Scientist: The target is the DUF1878 domain-containing protein from Pueribacillus theae.

Target sequence: MTWKKRRGKIKMSSLQDKINMLEFHNHLLLKMIDGKKFPFYALIIQKGITKKEMDDVFTLCEEVNQRFEMQQENGLVDEKPLLLHFVGMLNPKLPVKETIIALYEQNYYPALMAKLVDMINKLE

Starting minibinder sequence: MTQPELIRLLAKQTMKTVKEGEKDVEIFLQSGDEEDRKNGRKLARFLKGNKKIIDEALDRAEELEAQ

Computed backbone of the complex, before any changes:
């Protein structure tokens, strides 16, 4: 029983050291890259988004984009529900407006993201 | 503006449009013209989808506000 607790502590401590080193290396790499070319990836790194969480963001984008394309095909255009869908399901670690702009600038779903940017700017 | 505040603003605006559209659905579905009834059914499905998004987003806003 006691050796399990000590083994768990040692493993956790060593893992924390590796995490700290990786965080430092990531910080240096961010300083070396041109964030203007990869603003979404930079945001992912800055906000500590995991691969699973990033995959979920793209799944959300795809779902909203499919709805967007269906609206265009059917002639039923109400863009507010698209923004509501995206904002309602977006990972709370990601700031809404900055994420939409970053996705647009990195050329992910550019037609959709342009509409979402326009809508969020009009709310101000 | 926080994420839950934005959700609530968008949900309110979207619900207003849904309520207006539901009145149009009733008019279209009661038409003697089959094309109008077809468009009414299209609109009804569209509005139903919007209502689902509203409900889910508002649940999310409450969850975020509880944090």
């Amino acid at each position: 029983m006691t050796w399990k607790k000590r083994r768990g502590k040692i493993k956790m401590s060593s893992l924390q050291d590796k995490i700290n080193m990786l965080e430092f290396h990531n910080h240096l790499l961010l300083k070396m890259i041109d964030g203007k070319k990869f603003p979404f990836y930079a945001l992912i790194i800055q906000k500590g988004i995991t691969k699973k969480e990033m995959d979920d963001v793209f799944t959300l984008c795809e779902e909203v984009n499919q709805r967007f394309e269906m609206q265009q095909e059917n002639g039923l255009v109400d863009e507010k529900p698209l923004l509501l869908h995206f904002v309602g399901m977006l990972n709370p670690k990601l700031p809404v407006k900055e994420t939409i702009i970053a996705l647009y600038e990195q050329n992910y779903y550019p037609a959709l993201m342009a509409k979402l940017v326009d809508m969020i700017n009009k709310l101000e | 503006m926080t994420q839950p505040e934005l959700i609530r603003l968008l949900a309110k605006q979207t619900m207003k449009t849904v309520k207006e559209g539901e009145k149009d659905v009733e008019i279209f579905l009661q038409s003697g013209d089959e094309e109008d009834r077809k468009n009414g059914r299209k609109l009804a499905r569209f509005l139903k989808g919007n209502k689902k998004i509203i409900d889910e987003a508002l649940d999310r806003a409450e969850e975020l506000e509880a944090q």

Colleague: All the structures and binding outcomes here are predicted rather than measured.

Scientist: What does T14S do to the binder?

Colleague: Computed binding goes down. Thr14, in the binder's first helix, rests against the target's Pro81. Serine keeps the hydroxyl but lacks the methyl group, and the variant has no reliable bound pose. That small nonpolar contact may matter in this particular parent, which remains the starting design.

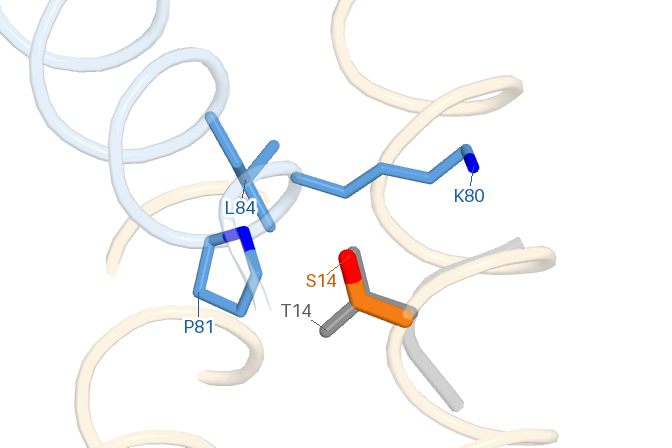
T14S near the target's Lys80, Pro81 and Leu84, with the old side chain gray, the new one orange and target residues blue. These views use one predicted model apiece and draw its polar contacts as dashes; only those that persist from model to model count as bonds in the text.

Scientist: And L64F, near the end of the second helix?

Colleague: That also sends computed binding down. Leu64 lies against Pro92 in a target loop. Phenylalanine is hydrophobic too, but its larger, rigid ring may fit less well there. With no dependable pose for the variant, that is only a guess.

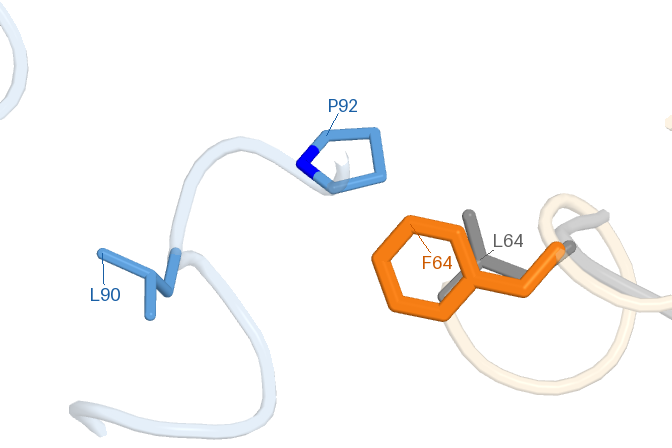
L64F laid onto the parent's pose, beside the target's Leu90 and Pro92.

Scientist: What about Q3V, at the start of the first helix?

Colleague: Down goes computed binding. Gln3 hydrogen-bonds to the backbone of the target's Val87 and Leu90, where a helix gives way to a loop. Valine's short side chain cannot make such bonds, which probably explains why the binder no longer docks convincingly.

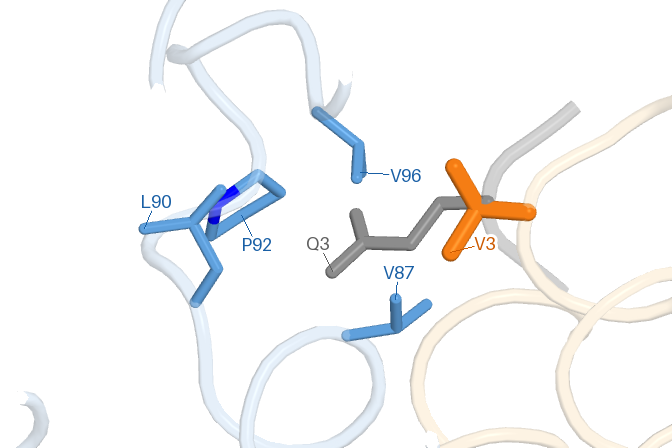
Q3V with the target's Val87, Leu90, Pro92 and Val96.

Scientist: How does I7L fare, a turn further along?

Colleague: Computed binding goes down, and the binder's placement becomes uncertain. Ile7 sits against the target's Val87 and Gly88. Leucine is the same size but branches further from the backbone, so the fit may depend on shape as well as hydrophobicity.

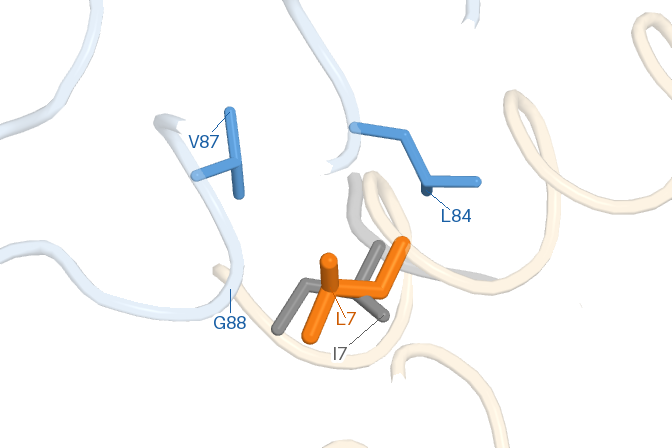
I7L facing the target's Leu84, Val87 and Gly88.

Scientist: What happens with M1E?

Colleague: It takes computed binding down. Met1, at the binder's unstructured tip, has no lasting contact with the target, yet the glutamate variant has no trustworthy pose. The contacts don't explain this. The starting design may be so marginal that almost any change unsettles it.

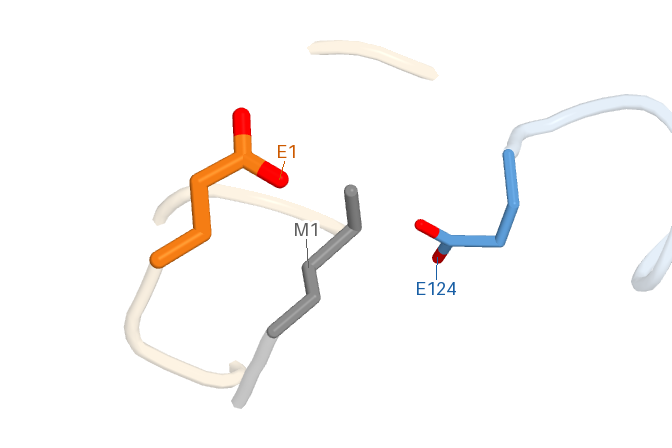
M1E superimposed on the parent's pose, with the target's Glu124.

Scientist: And Q3R?

Colleague: Computed binding goes up. Glutamine bonded to the target backbone at Val87 and Leu90. Arginine bonds to it at Leu90 and Leu94, and also lies against Val87 and Val96. It seems well suited: the long stem can cover nonpolar side chains while the positive tip donates hydrogen bonds to backbone carbonyls. This variant becomes the parent.

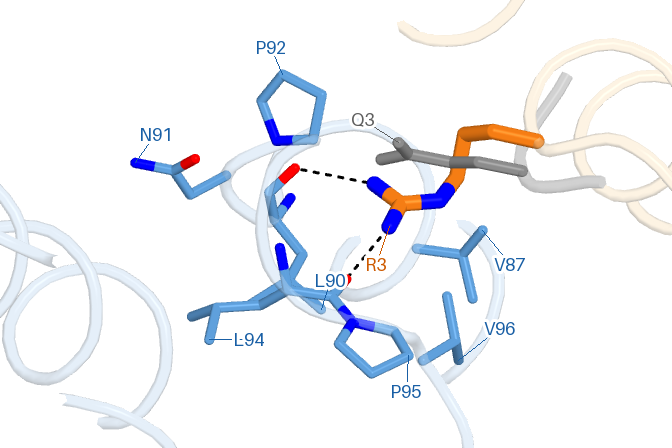
Q3R among the target's Val87, Leu90, Asn91, Pro92, Leu94, Pro95 and Val96.

Scientist: What does A11P do on that parent?

Colleague: Computed binding goes down sharply, and no credible pose remains. Ala11 meets the target's Leu84 from the middle of the binder's first helix. Proline has no backbone NH to continue a helix's hydrogen bonding, so it probably distorts a stretch that carries much of the interface.

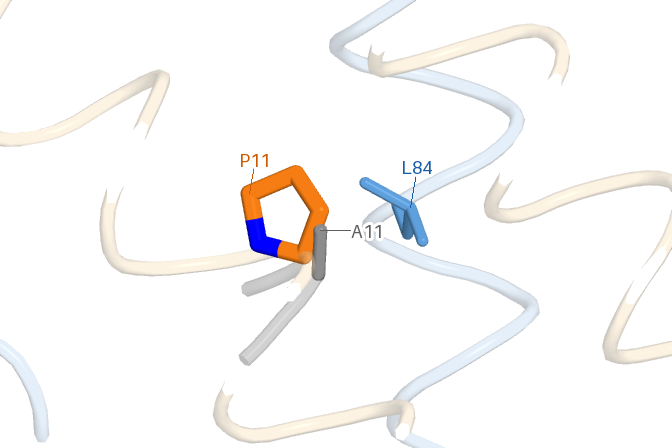
A11P laid onto the parent's pose, opposite the target's Leu84.

Scientist: How about N50W, in the second helix?

Colleague: With tryptophan, computed binding goes down. In the parent, Asn50 hydrogen-bonds to the target's Arg67 and touches Pro81. Trp50 keeps the Pro81 contact but bonds to and leans on Gln71, while the binder's Thr17 gains a hydrogen bond to Asp78. These gains may not make up for losing the Arg67 bond or accommodating so large a ring. Asn50 stays.

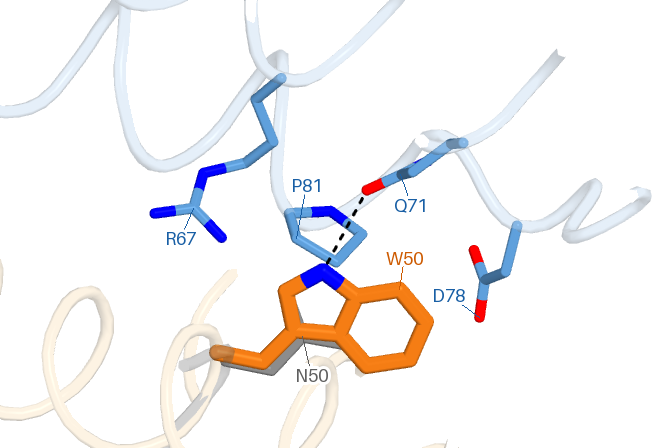
N50W with the target's Arg67, Gln71, Asp78 and Pro81.

Scientist: What if T14S is made now, with Arg3 in place?

Colleague: This time computed binding goes up, by a large margin. Where threonine pressed on the target's Pro81, serine only grazes Lys80, Pro81 and Leu84. Elsewhere, the binder's Lys42 now rests on Asn74 and hydrogen-bonds to its backbone, and Leu6 gains contact with Val96, though Ile7 loses Val87.

Scientist: Why would the same mutation go both ways?

Colleague: The parents differ only at position 3. Perhaps, once Arg3 anchors one end, a smaller residue at 14 lets the binder settle into a better position, whereas without it the threonine contact was needed. A mutation's effect depends on its background. The parent now carries Q3R and T14S.

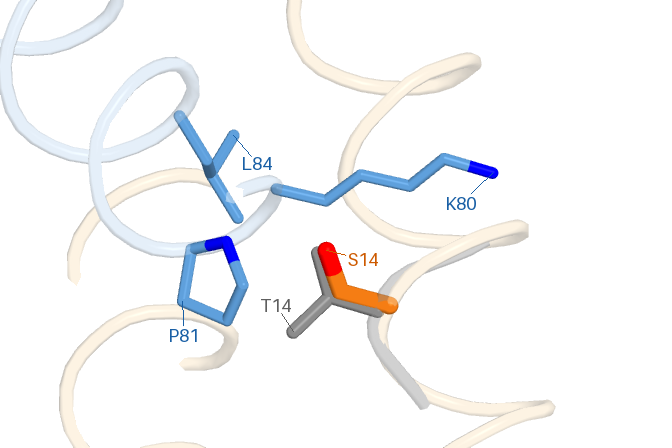
T14S in the Arg3 background, near the target's Lys80, Pro81 and Leu84.

Scientist: What comes of L6S?

Colleague: Computed binding goes a long way down. Leu6, in the first helix, covers the target's Val87 and Val96. Serine is small and polar and would leave that greasy patch poorly covered, a likely reason the variant finds no reliable pose.

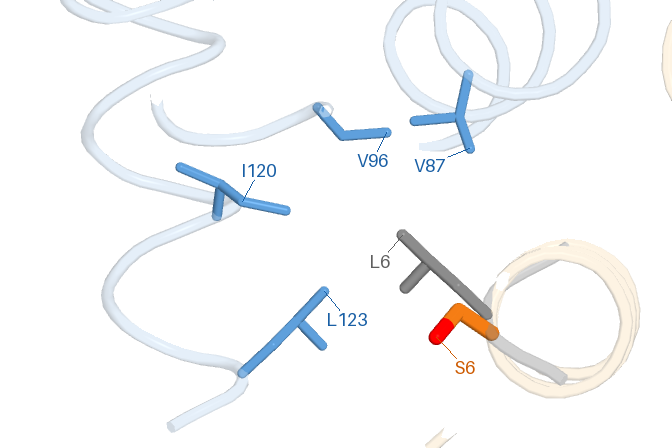
L6S placed on the parent's pose, with the target's Val87, Val96, Ile120 and Leu123.

Scientist: And T17Y, further along that helix?

Colleague: It drives computed binding steeply down. Thr17 only brushes Asp78 in a target loop, and tyrosine presses against it. Crowding a carboxylate with an aromatic ring may deprive it of water without adequate compensation, though the contact alone doesn't account for so large a drop.

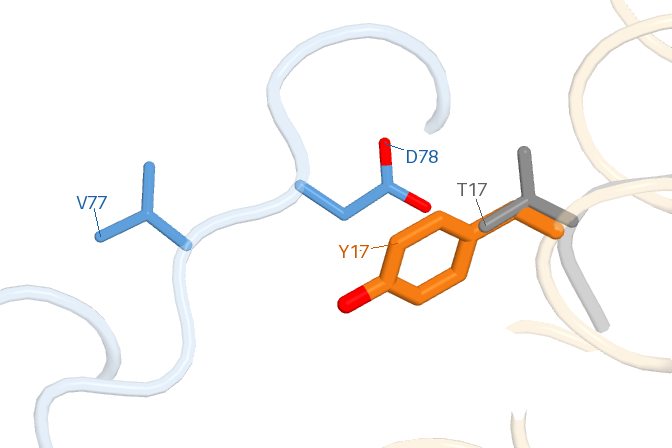
T17Y beside the target's Val77 and Asp78.

Scientist: What does A57Q do in the second helix?

Colleague: Computed binding goes up. Ala57 reached only the target's Leu84, and glutamine extends that contact to His85 and Met89. The binder's Arg3 also gains a hydrogen bond to the Val87 backbone, while Leu64 comes away from Pro92. A slim, flexible side chain seems to fill space that alanine left open. A57Q joins Q3R and T14S in the parent.

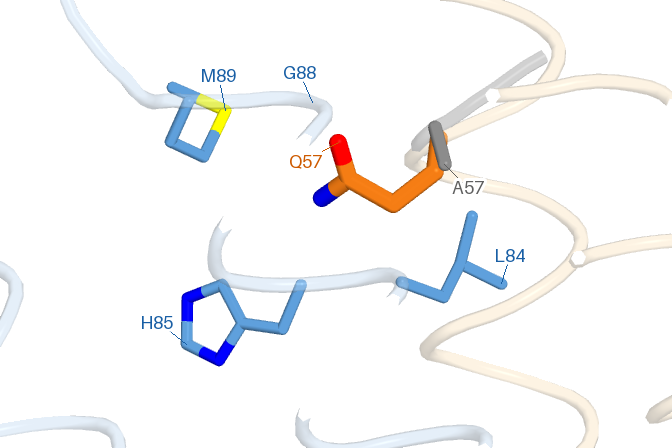
A57Q with the target's Leu84, His85, Gly88 and Met89.

Scientist: How does I54Y turn out, a turn earlier?

Colleague: There, computed binding goes down. Ile54 sits against the target's Leu84, which tyrosine hardly reaches despite its size, and the binder's Gln13 loses its contact with Lys80. The ring apparently cannot take the place of a compact, branched side chain, so Ile54 stays.

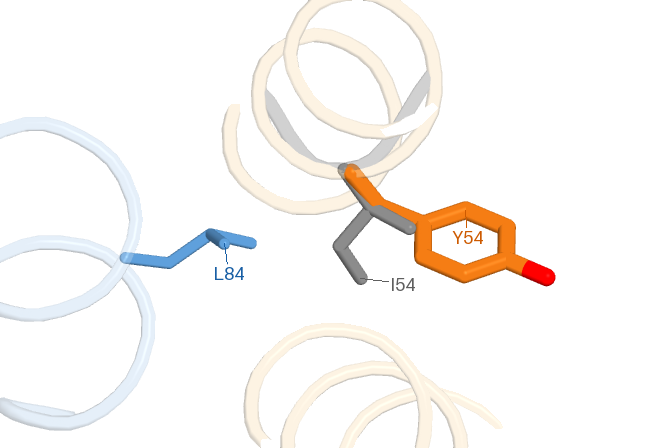
I54Y next to the target's Leu84.

Scientist: What about Q57I?

Colleague: Isoleucine brings computed binding down. It keeps glutamine's contacts with the target's Leu84, His85 and Met89 and adds Gly88, but the binder's first helix changes its grip. Leu6 loses Val96, Leu10 loses Val87, and Arg3 trades its backbone bond at Val87 for one at Asn91. Branching close to the backbone may nudge the binder off that hydrophobic patch.

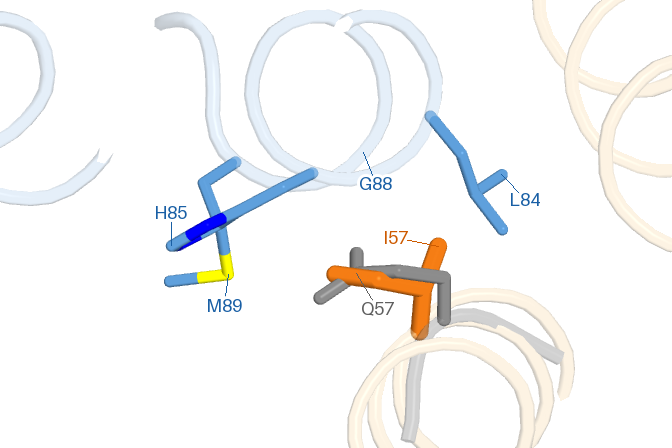
Q57I against the target's Leu84, His85, Gly88 and Met89.

Scientist: And Q57Y?

Colleague: Computed binding goes far down. Tyrosine keeps glutamine's partners, adds the target's Gly88 and hydrogen-bonds to His85, and the binder's Leu6 picks up Ile120. However, Ala11 loses Leu84, and Ile53 loses both Leu84 and His85. The ring may prop the binder away from the target helix. As with isoleucine, local gains come with losses elsewhere, and Gln57 stays.

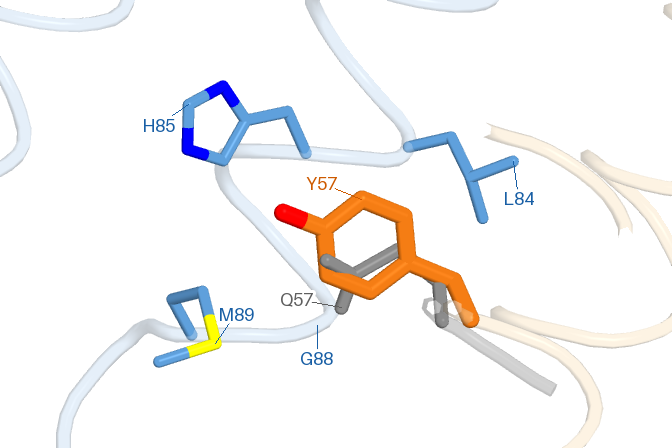
Q57Y against the target's Leu84, His85, Gly88 and Met89.

Scientist: What happens with L10K, in the first helix?

Colleague: It pushes computed binding down heavily, leaving no convincing pose. Leu10 nestles among the target's Lys80, Leu83, Leu84 and Val87. Lysine would put a positive charge into mostly nonpolar surroundings and close to another lysine, both of which are likely to be costly.

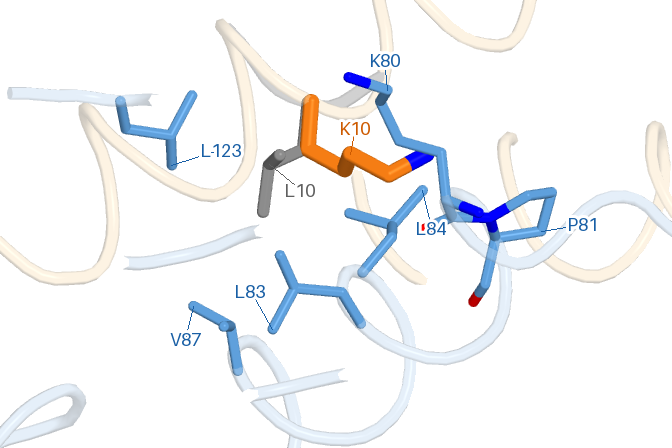
L10K laid onto the parent's pose, among the target's Lys80, Pro81, Leu83, Leu84, Val87 and Leu123.

Scientist: And R3E?

Colleague: Computed binding goes down steeply, and the bound arrangement becomes uncertain. Arg3 hydrogen-bonds to the target backbone at Val87, Leu90 and Leu94 and lies across Val87 and Val96. Glutamate is shorter and negative, and cannot donate bonds to carbonyl oxygens. Together with the glutamine and valine results, this suggests that the site needs a hydrogen-bond donor with reach.

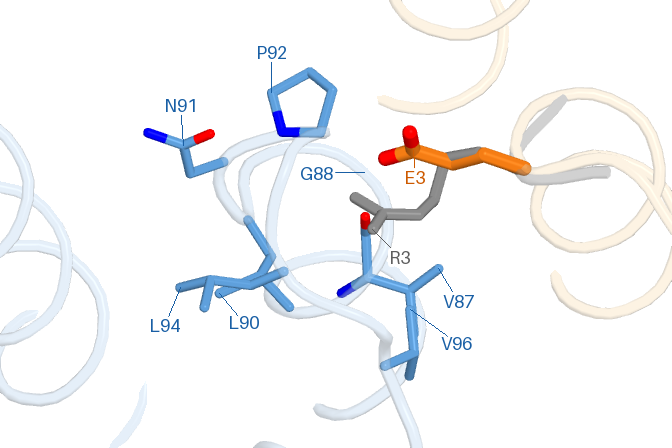
R3E superimposed on the parent's pose, with the target's Val87, Gly88, Leu90, Asn91, Pro92, Leu94 and Val96.

Scientist: Which design comes out best overall?

Colleague: The one carrying Q3R, T14S and A57Q. Its computed binding is far above that of the starting design, and its interface is predicted with confidence.

Final sequence: MTRPELIRLLAKQSMKTVKEGEKDVEIFLQSGDEEDRKNGRKLARFLKGNKKIIDEQLDRAEELEAQ

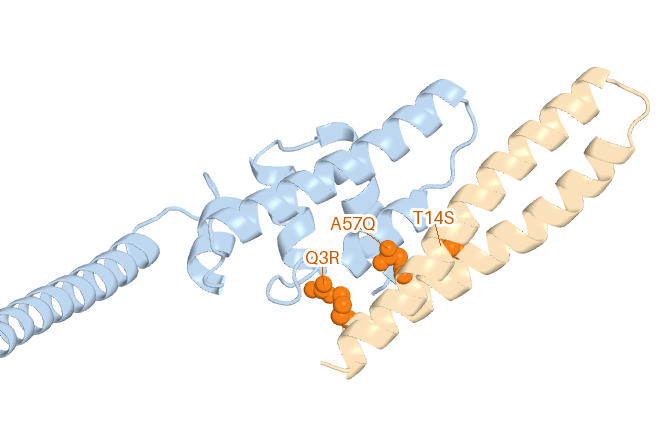
The final complex, with the target pale blue, the binder pale orange and the side chains at positions 3, 14 and 57 as orange spheres.

Scientist: So what does this target want from a binder?

Colleague: The predictions favor two helices covering the target's surface from Lys80 to Met89, especially Leu84 and Val87, along with nearby Val96. On the binder, that calls for aliphatic side chains at Leu6, Ile7, Leu10, Ile53 and Ile54, and a helix-friendly alanine at 11. Position 3 does best with arginine, a long donor that reaches the target's backbone. With that in place, little serine is favored over threonine at 14, and flexible glutamine does best of the residues tried at 57.

Around this core, the binder's Asn50 touches Pro81, Phe46 covers Gln71 and the loop from Leu76 to Asp78, and Gln13, Lys42 and Arg60 hydrogen-bond to Lys80 and the backbones of Asn74 and Gly88, respectively. Those last four positions, like Ile53, are never mutated, so their importance rests on modelled contacts alone.

The predictions disfavor serine at 6, lysine at 10, proline at 11, valine or glutamate at 3, isoleucine at 57, and bulky aromatic rings at 17, 50, 54 and 57. A side chain that adds contacts of its own seems to help only if the rest of the interface stays seated.